The target is an aldehyde-activating protein from Lysobacter.

Target sequence: MSDPHPNLLPGGCHCGAVRLEFATALTPQDTAPRACDCDFCRKHGAAYVSDPTGRLRIRVADAAGLLAYRQGSEAALFRLCARCGVLVAVTYEQDGRLYAAVNATALDRRDAFLPAVDASPQLLSREQKIERWTRLWVGDVAVTGSG

Starting minibinder: GKTRKEKFEEKLEKFFEEDREEYEKYYRPLFEQVIYGLVETEEEFEKLKKDPEKFEIFRRMLRYLYRVFIGDNDEEFDRVFDEVFQ

Predicted complex (target, then binder):
């Protein structure tokens, strides 16, 4: 079985404290990020890419360098650089496994993506959101730090 | 009746009949990510279909996956796509 992740998409925050590596079958030029229309995501101009068969590695010197912001009672967490505030990803944890969608603006190739397409996942129930996340988001996610 | 997504998936399965494990592990999740990522419901699909620019983006993303995993045959892809999504 050959490696299904031929594309390595690096990224990170502005200040360099948080780095990303997104390994995927997708190419930016054939991928449109999904622009979430919730208020938090719109304030950040965030639009997400994911690949359920892909791999995401987030590197940060220690756990305090990567914030987790929960909007209300939502199950998923927005992940931001604690130093410069750049939103890099949204994560969800279930049964010891992390899932993630990557904020395309945090990827080095951000300008190569197709125009974002609006999505309204906020209209889904909590259970529907969890099903969507575990089905569509990156399913091989690790955050590494000294922590 | 079957949804458009189910119809497209049925056509994909025919190409991978002899490699079912790889289909279920790699190809189906990728195609589903594109389809369900943009259109979770029939109402979302009808909205997408009314926006020609966004509909063409949807087609382009699926065409890419078709080229990579099935074959570099845009005419064949367009026939399958039109049969299912138009």
């Amino acid at each position: 079985m050959s490696d299904p992740h031929p594309n390595l998409l690096p990224g990170g925050c502005h200040c360099g404290a948080v780095r990303l590596e997104f390994a995927t079958a997708l190419t930016p030029q054939d991928t449109a990020p999904r622009a979430c229309d919730c208020d938090f995501c719109r304030k950040h101009g965030a639009a997400y890419v994911s690949d359920p068969t892909g791999r995401l590695r987030i590197r940060v010197a220690d756990a305090a360098g990567l914030l987790a912001y929960r909007q209300g009672s939502e199950a998923a967490l927005f992940r931001l650089c604690a130093r410069c505030g750049v939103l890099v990803a949204v994560t969800y944890e279930q049964d010891g496994r992390l899932y993630a969608a990557v904020n395309a603006t945090a990827l080095d190739r951000r300008d190569a993506f197709l125009p974002a397409v609006d999505a309204s996942p906020q209209l889904l129930s909590r259970e529907q959101k969890i099903e969507r996340w575990t089905r569509l988001w990156v399913g091989d996610v690790a955050v590494t730090g000294s922590g | 009746g079957k949804t458009r997504k189910e119809k497209f998936e049925e056509k994909l399965e025919k190409f991978f009949e002899e490699d079912r494990e790889e289909y279920e592990k790699y190809y189906r999740p990728l195609f589903e990510q594109v389809i369900y990522g943009l259109v979770e419901t029939e109402e979302e699909f009808e909205k997408l279909k009314k926006d020609p620019e966004k509909f063409e983006i949807f087609r382009r993303m699926l065409r890419y996956l078709y080229r990579v995993f099935i074959g570099d045959n845009d005419e064949e892809f367009d026939r399958v796509f039109d049969e299912v999504f138009q």

All structures and binding outcomes here are a model's predictions, not measurements.

## Tyr26 and Leu30

What does Y26S/L30N do to the starting design, our first reference? It makes binding far less likely, by the model. Binder Tyr26 rests on target Pro4, and binder Leu30 on target Ala25. The variant has no reliable pose, perhaps because these polar replacements offer too little nonpolar surface.

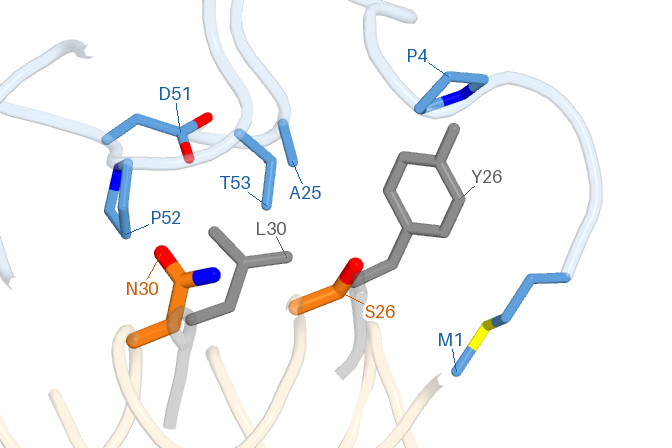
Y26S/L30N near target Pro4 and Ala25, with old side chains gray, new ones orange and target residues blue. Throughout, dashed lines are the polar contacts of just the one model drawn; the discussion ignores those that don't recur across predictions.

## Tyr36 and Lys54

How does Y36R/K54H fare? Predicted affinity decreases sharply, and the model cannot place the binder with confidence. Binder Tyr36 lies against target Arg135 and Leu136, so arginine might meet charge repulsion. Histidine could also lose binder Lys54's contact with target Val117.

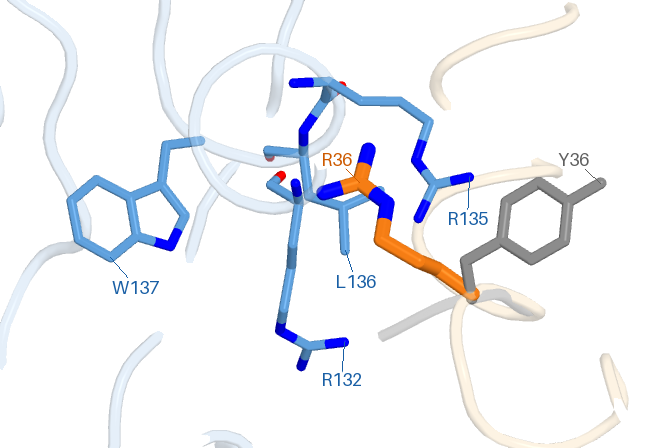
Y36R overlaid on the reference pose, with target Arg132, Arg135 and Leu136.

## Gln33 and Ile57

What about Q33N/I57Y? This is a much poorer predicted binder, with no dependable pose. Binder Gln33 hydrogen-bonds to the backbone of target Ser50, while binder Ile57 fits against target Pro115 and Val117. Asparagine has less reach and tyrosine more bulk, and either could matter.

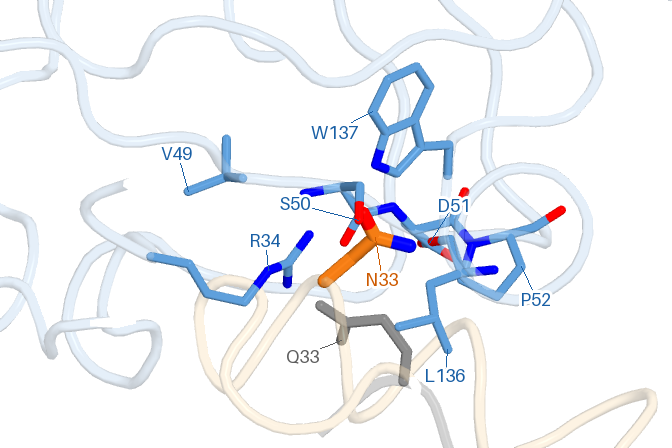
Q33N overlaid on the reference pose, with target Ser50, Pro52 and Leu136.

## Met61 and Tyr64

What follows from M61R/Y64F? The pair is expected to hurt badly, leaving the pose uncertain. Arginine brings charge to where binder Met61 meets target Thr31 and Ala32. Phenylalanine lacks the hydroxyl with which binder Tyr64 probably bonds to the backbone of target Ala25.

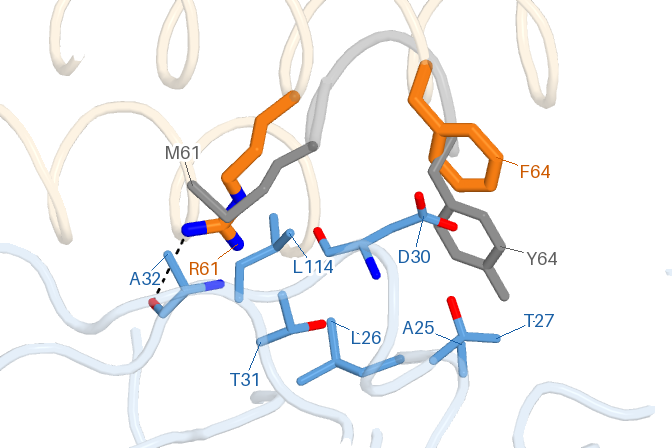
M61R/Y64F near target Ala25, Asp30, Thr31 and Ala32.

## Gln33 and Tyr64

And if the mutations are Q33N/Y64K? Together they are predicted to be harmless, but no better, so the reference stays. Binder Asn33 still hydrogen-bonds to target Ser50 and adds a bond to the backbone of target Leu136. Binder Lys64 trades the bond to target Ala25 for a salt bridge with target Asp30. This tolerance casts suspicion on I57Y and M61R in the earlier pairs, without proving either responsible.

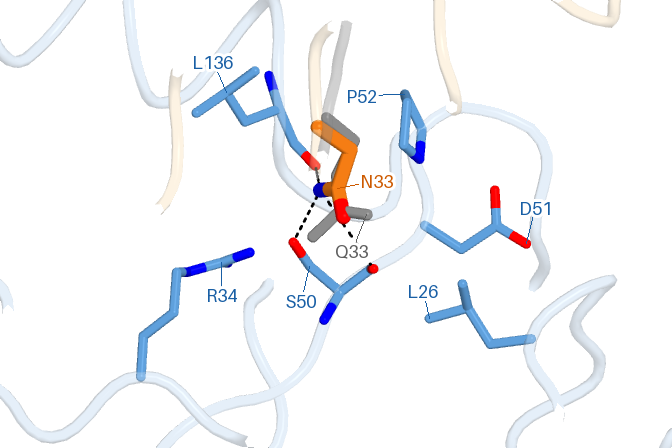
Q33N beside target Ser50, Pro52 and Leu136.

## Glu32 and Gly37

Where does E32V/G37T take us? It is predicted to be very harmful, and no clear pose emerges. Binder Glu32 only grazes target Arg135 and Leu136, but binder Gly37 hydrogen-bonds through its backbone to target Arg132. A branched side chain may obstruct that close approach.

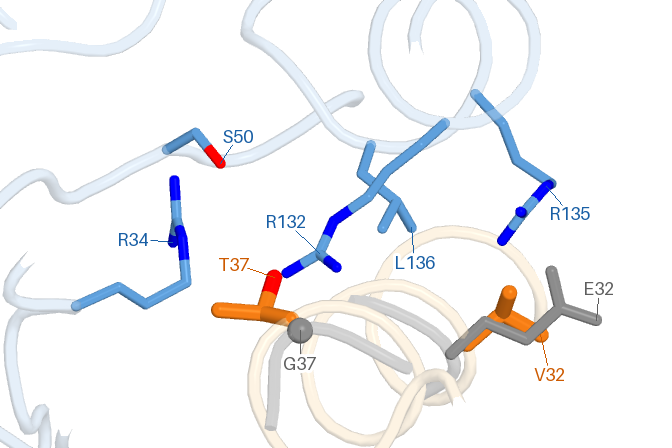
E32V/G37T near target Arg132, Arg135 and Leu136.

## Glu22 and Gln33

What happens with E22Q/Q33M? The variant is a better predicted binder and becomes the reference. Binder residue 22 just brushes target Met1 either way. Binder Met33 gives up the hydrogen bond to target Ser50, keeps contact with target Pro52 and Leu136, and reaches target Leu26. These nonpolar neighbours plausibly suit methionine, though it is not tested alone. Binder Lys54 also gains a bond to the backbone of target Ala116.

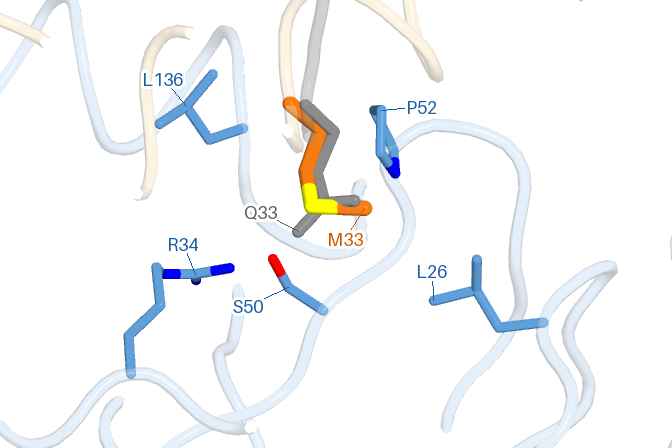
Q33M among target Leu26, Pro52 and Leu136.

## Pro29 and Lys54

How does the new reference take P29L/K54R? Its predicted affinity decreases steeply, and the binder's placement becomes unreliable. Binder Pro29 sits on target Pro52 and Thr53, where leucine may fit differently or reshape the helix. Arginine preserves the charge of binder Lys54, but is bulkier.

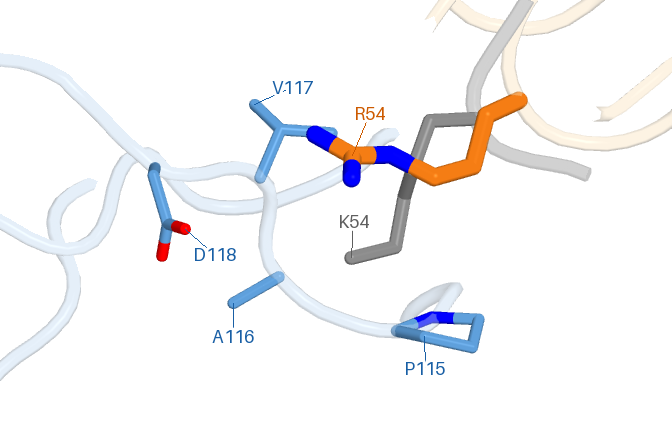
K54R beside target Ala116 and Val117.

## Glu32 and Glu40

What is the effect of E32D/E40R? Predicted affinity is essentially unchanged, and the reference stays. Binder Asp32 keeps the salt bridge that Glu32 now makes with target Arg135. Binder Arg40 still touches target Leu124, but replaces a salt bridge to target Arg132 with a nearby like charge. That bridge therefore seems dispensable.

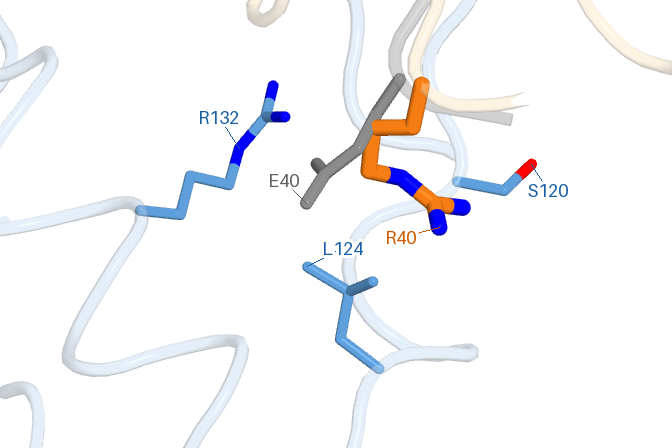
E40R near target Leu124 and Arg132.

## Tyr26 and Pro29

What do we get from Y26M/P29K? The variant is far less likely to bind, by the model, which settles on no pose. It removes the binder's rings from target Pro4 and from target Pro52 and Thr53. Flexible side chains may match these surfaces poorly.

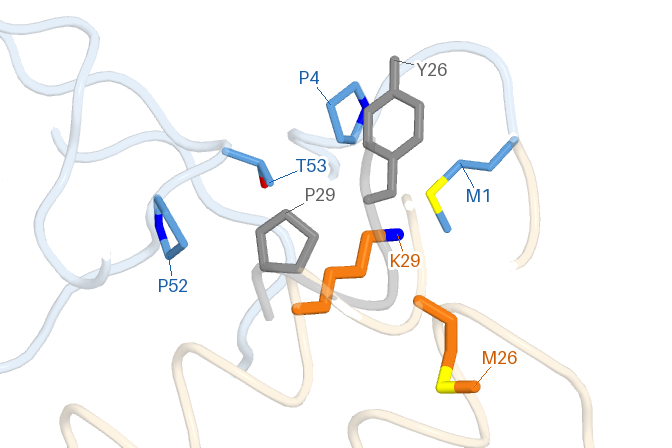
Y26M/P29K overlaid on the reference pose, with target Pro4, Pro52 and Thr53.

## Met33 and Leu65

How about M33I/L65I? These are expected to hurt greatly, and the pose is in doubt. Isoleucine branches near the backbone and may not reach target Leu26, Pro52 and Leu136 as binder Met33 does. Binder Leu65 hardly meets target Leu26, so any effect there may involve the binder's fold.

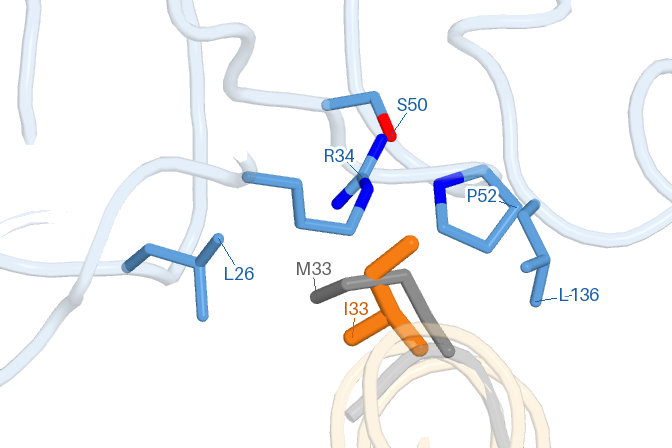
M33I among target Leu26, Pro52 and Leu136.

## Lys5 and Leu65

What comes of K5P/L65S? A much poorer predicted binder results, without a trustworthy pose. Removing binder Lys5 should ease repulsion from target Arg135, and binder Leu65 is marginal to the interface, so contacts explain little. Proline in a helix, or serine replacing a nonpolar residue, could unsettle the fold.

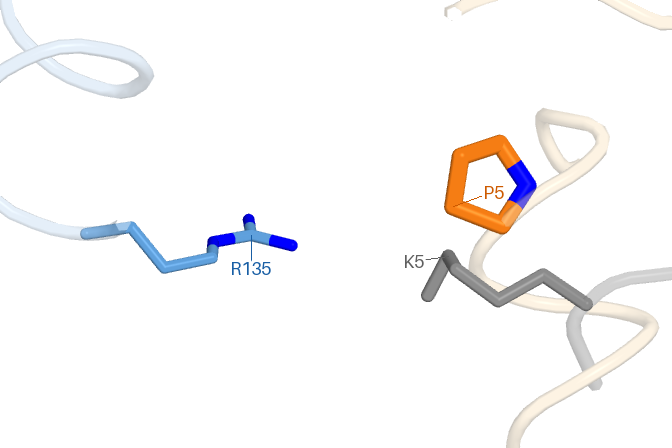
K5P overlaid on the reference pose, with target Arg135.

## Glu9 and Val68

What does E9F/V68K bring? Predicted affinity increases greatly, and this variant becomes the reference. Binder residue 9 has no lasting target contact before or after. Binder Lys68 reaches target Ala25, whereas Val68 made no consistent contact. That addition hardly explains so large a gain, and neither mutation can be credited alone.

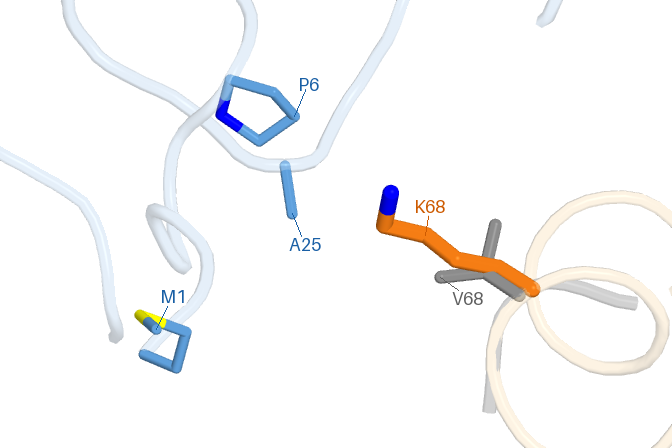
V68K near target Pro6 and Ala25.

## Leu30 and Met61

What if we make L30Q/M61E? The pair is predicted to be severely harmful, with no convincing pose. Binder Leu30 now lies against target Leu26 and Asp51, and binder Met61 against target Thr31 and Ala32. Polar replacements probably pack poorly here, and glutamate might also be repelled by target Asp30.

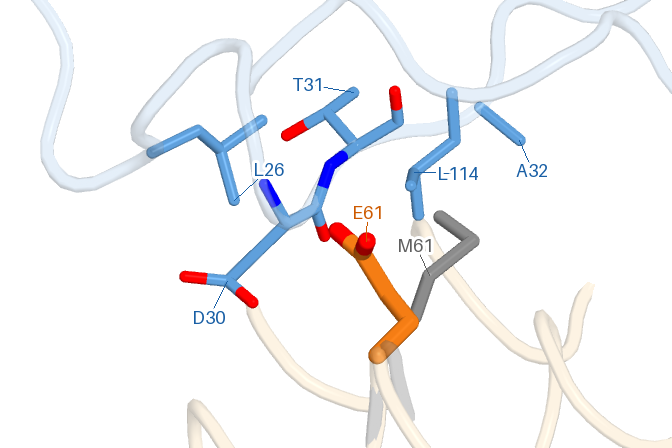
M61E overlaid on the reference pose, with target Asp30, Thr31 and Ala32.

## Lys54 and Arg60

How does K54R/R60E compare? Binding is much less likely, by the model. Binder Arg54 retains the bond to the backbone of target Ala116 and touches target Val117. Binder Glu60, however, loses everything Arg60 had: a salt bridge with target Asp30, a bond to the backbone of target Gln29, and packing against target Leu114. The charge reversal is the likelier cause.

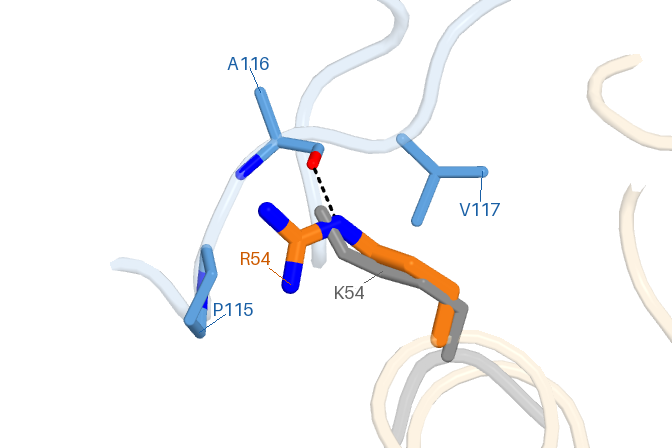
K54R beside target Pro115, Ala116 and Val117.

## Glu44 and Leu65

What should we expect of E44V/L65D? Predicted affinity decreases heavily, and the pose is unresolved. Binder Glu44 only skims target Ser120, as binder Leu65 does target Leu26, so lost contacts say little. Every variant replacing Leu65 has fared badly, hinting at a structural role, although each carries another mutation.

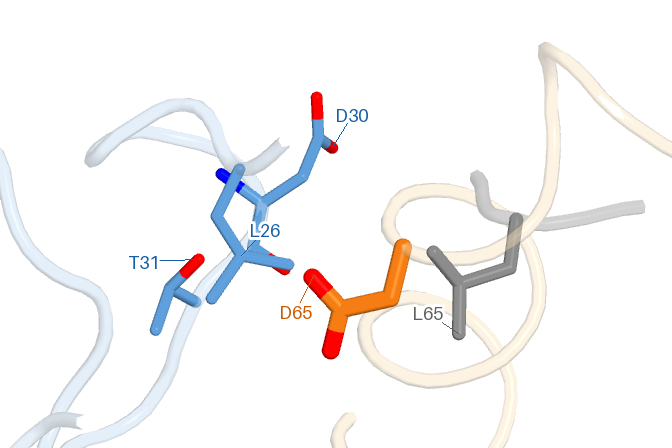
L65D overlaid on the reference pose, with target Leu26 and Asp30.

## Leu30 and Tyr36

Where does L30I/Y36K land? It is a far poorer predicted binder. Binder Ile30 makes only glancing contacts in place of leucine's packing on target Leu26 and Asp51. Binder Lys36 keeps the backbone bond to target Arg132, but loses tyrosine's packing and brings positive charge close to target Arg135. Both mutations may contribute.

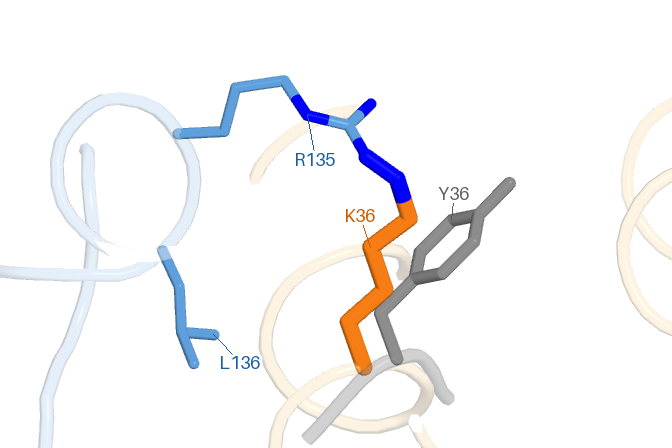
Y36K beside target Arg135 and Leu136.

## Gln22 and Tyr27

What happens under Q22E/Y27K? The pair is predicted to be helpful, and the variant becomes the reference. Binder Glu22, the starting residue restored, faintly touches target Ser2, where Gln22 had no persistent contact. Binder residue 27 makes no stable contact as tyrosine or lysine. The contacts do not explain the gain.

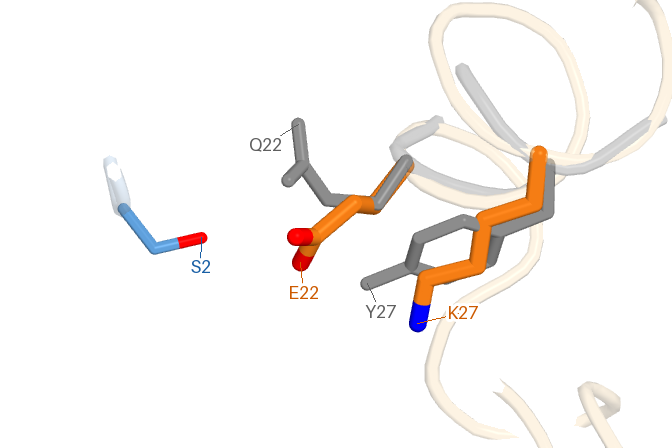
Q22E/Y27K with target Ser2.

## Leu30 and Lys68

How does L30F/K68M turn out? Predicted affinity decreases, so the reference stays. Binder Phe30 adds target Ala25 and Thr53 to leucine's contacts, while binder Met68 loses lysine's light touch on target Pro6 and Ala25. Meanwhile binder Pro29 leaves target Thr53, and binder Tyr64 loses its bond to target Ala25. The larger ring may be displacing its neighbours.

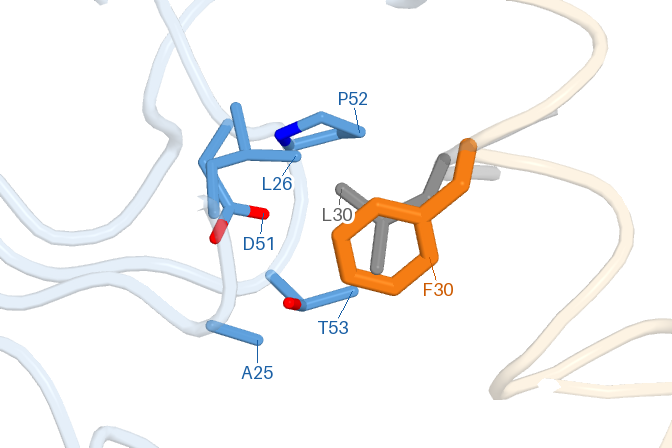
L30F among target Ala25, Leu26, Asp51 and Thr53.

## What the predictions favor

The best design carries E9F/Y27K/Q33M/V68K and is a far better predicted binder than the start, with a confidently modelled interface.

Final sequence: GKTRKEKFFEKLEKFFEEDREEYEKYKRPLFEMVIYGLVETEEEFEKLKKDPEKFEIFRRMLRYLYRKFIGDNDEEFDRVFDEVFQ

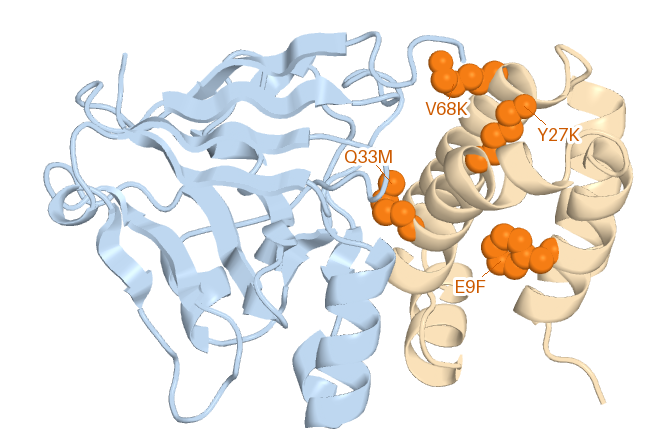
The final complex, with the target pale blue, the binder pale orange and side chains that differ from the start as orange spheres.

The binder's second and fourth helices carry most of the interface, though paired mutations make each preference an inference. On the second, the predictions favor compact Pro29 against target Pro52 and Thr53, Leu30 against target Leu26, and flexible, nonpolar Met33 between target Leu26, Pro52 and Leu136. They also favor aromatic Tyr36 on target Leu136 and tiny Gly37 beside target Arg132. Binder Leu38, never varied, covers target Arg34 and Val117.

On the fourth helix, they favor Lys54 at the backbone of target Ala116, aliphatic Ile57 on target Pro115, positive Arg60 at target Asp30, and uncharged Met61 on target Thr31 and Ala32. Binder position 64 appears to suit tyrosine or lysine, and Leu65 and Tyr26 are best kept. Phe9, Lys27 and Lys68 accompany predicted gains that contacts largely leave unexplained.

The predictions argue against positive charge at binder position 36, negative charge at 60, any charge at 61, polar or reshaped side chains at 30, and branching near the backbone at 33 or 37.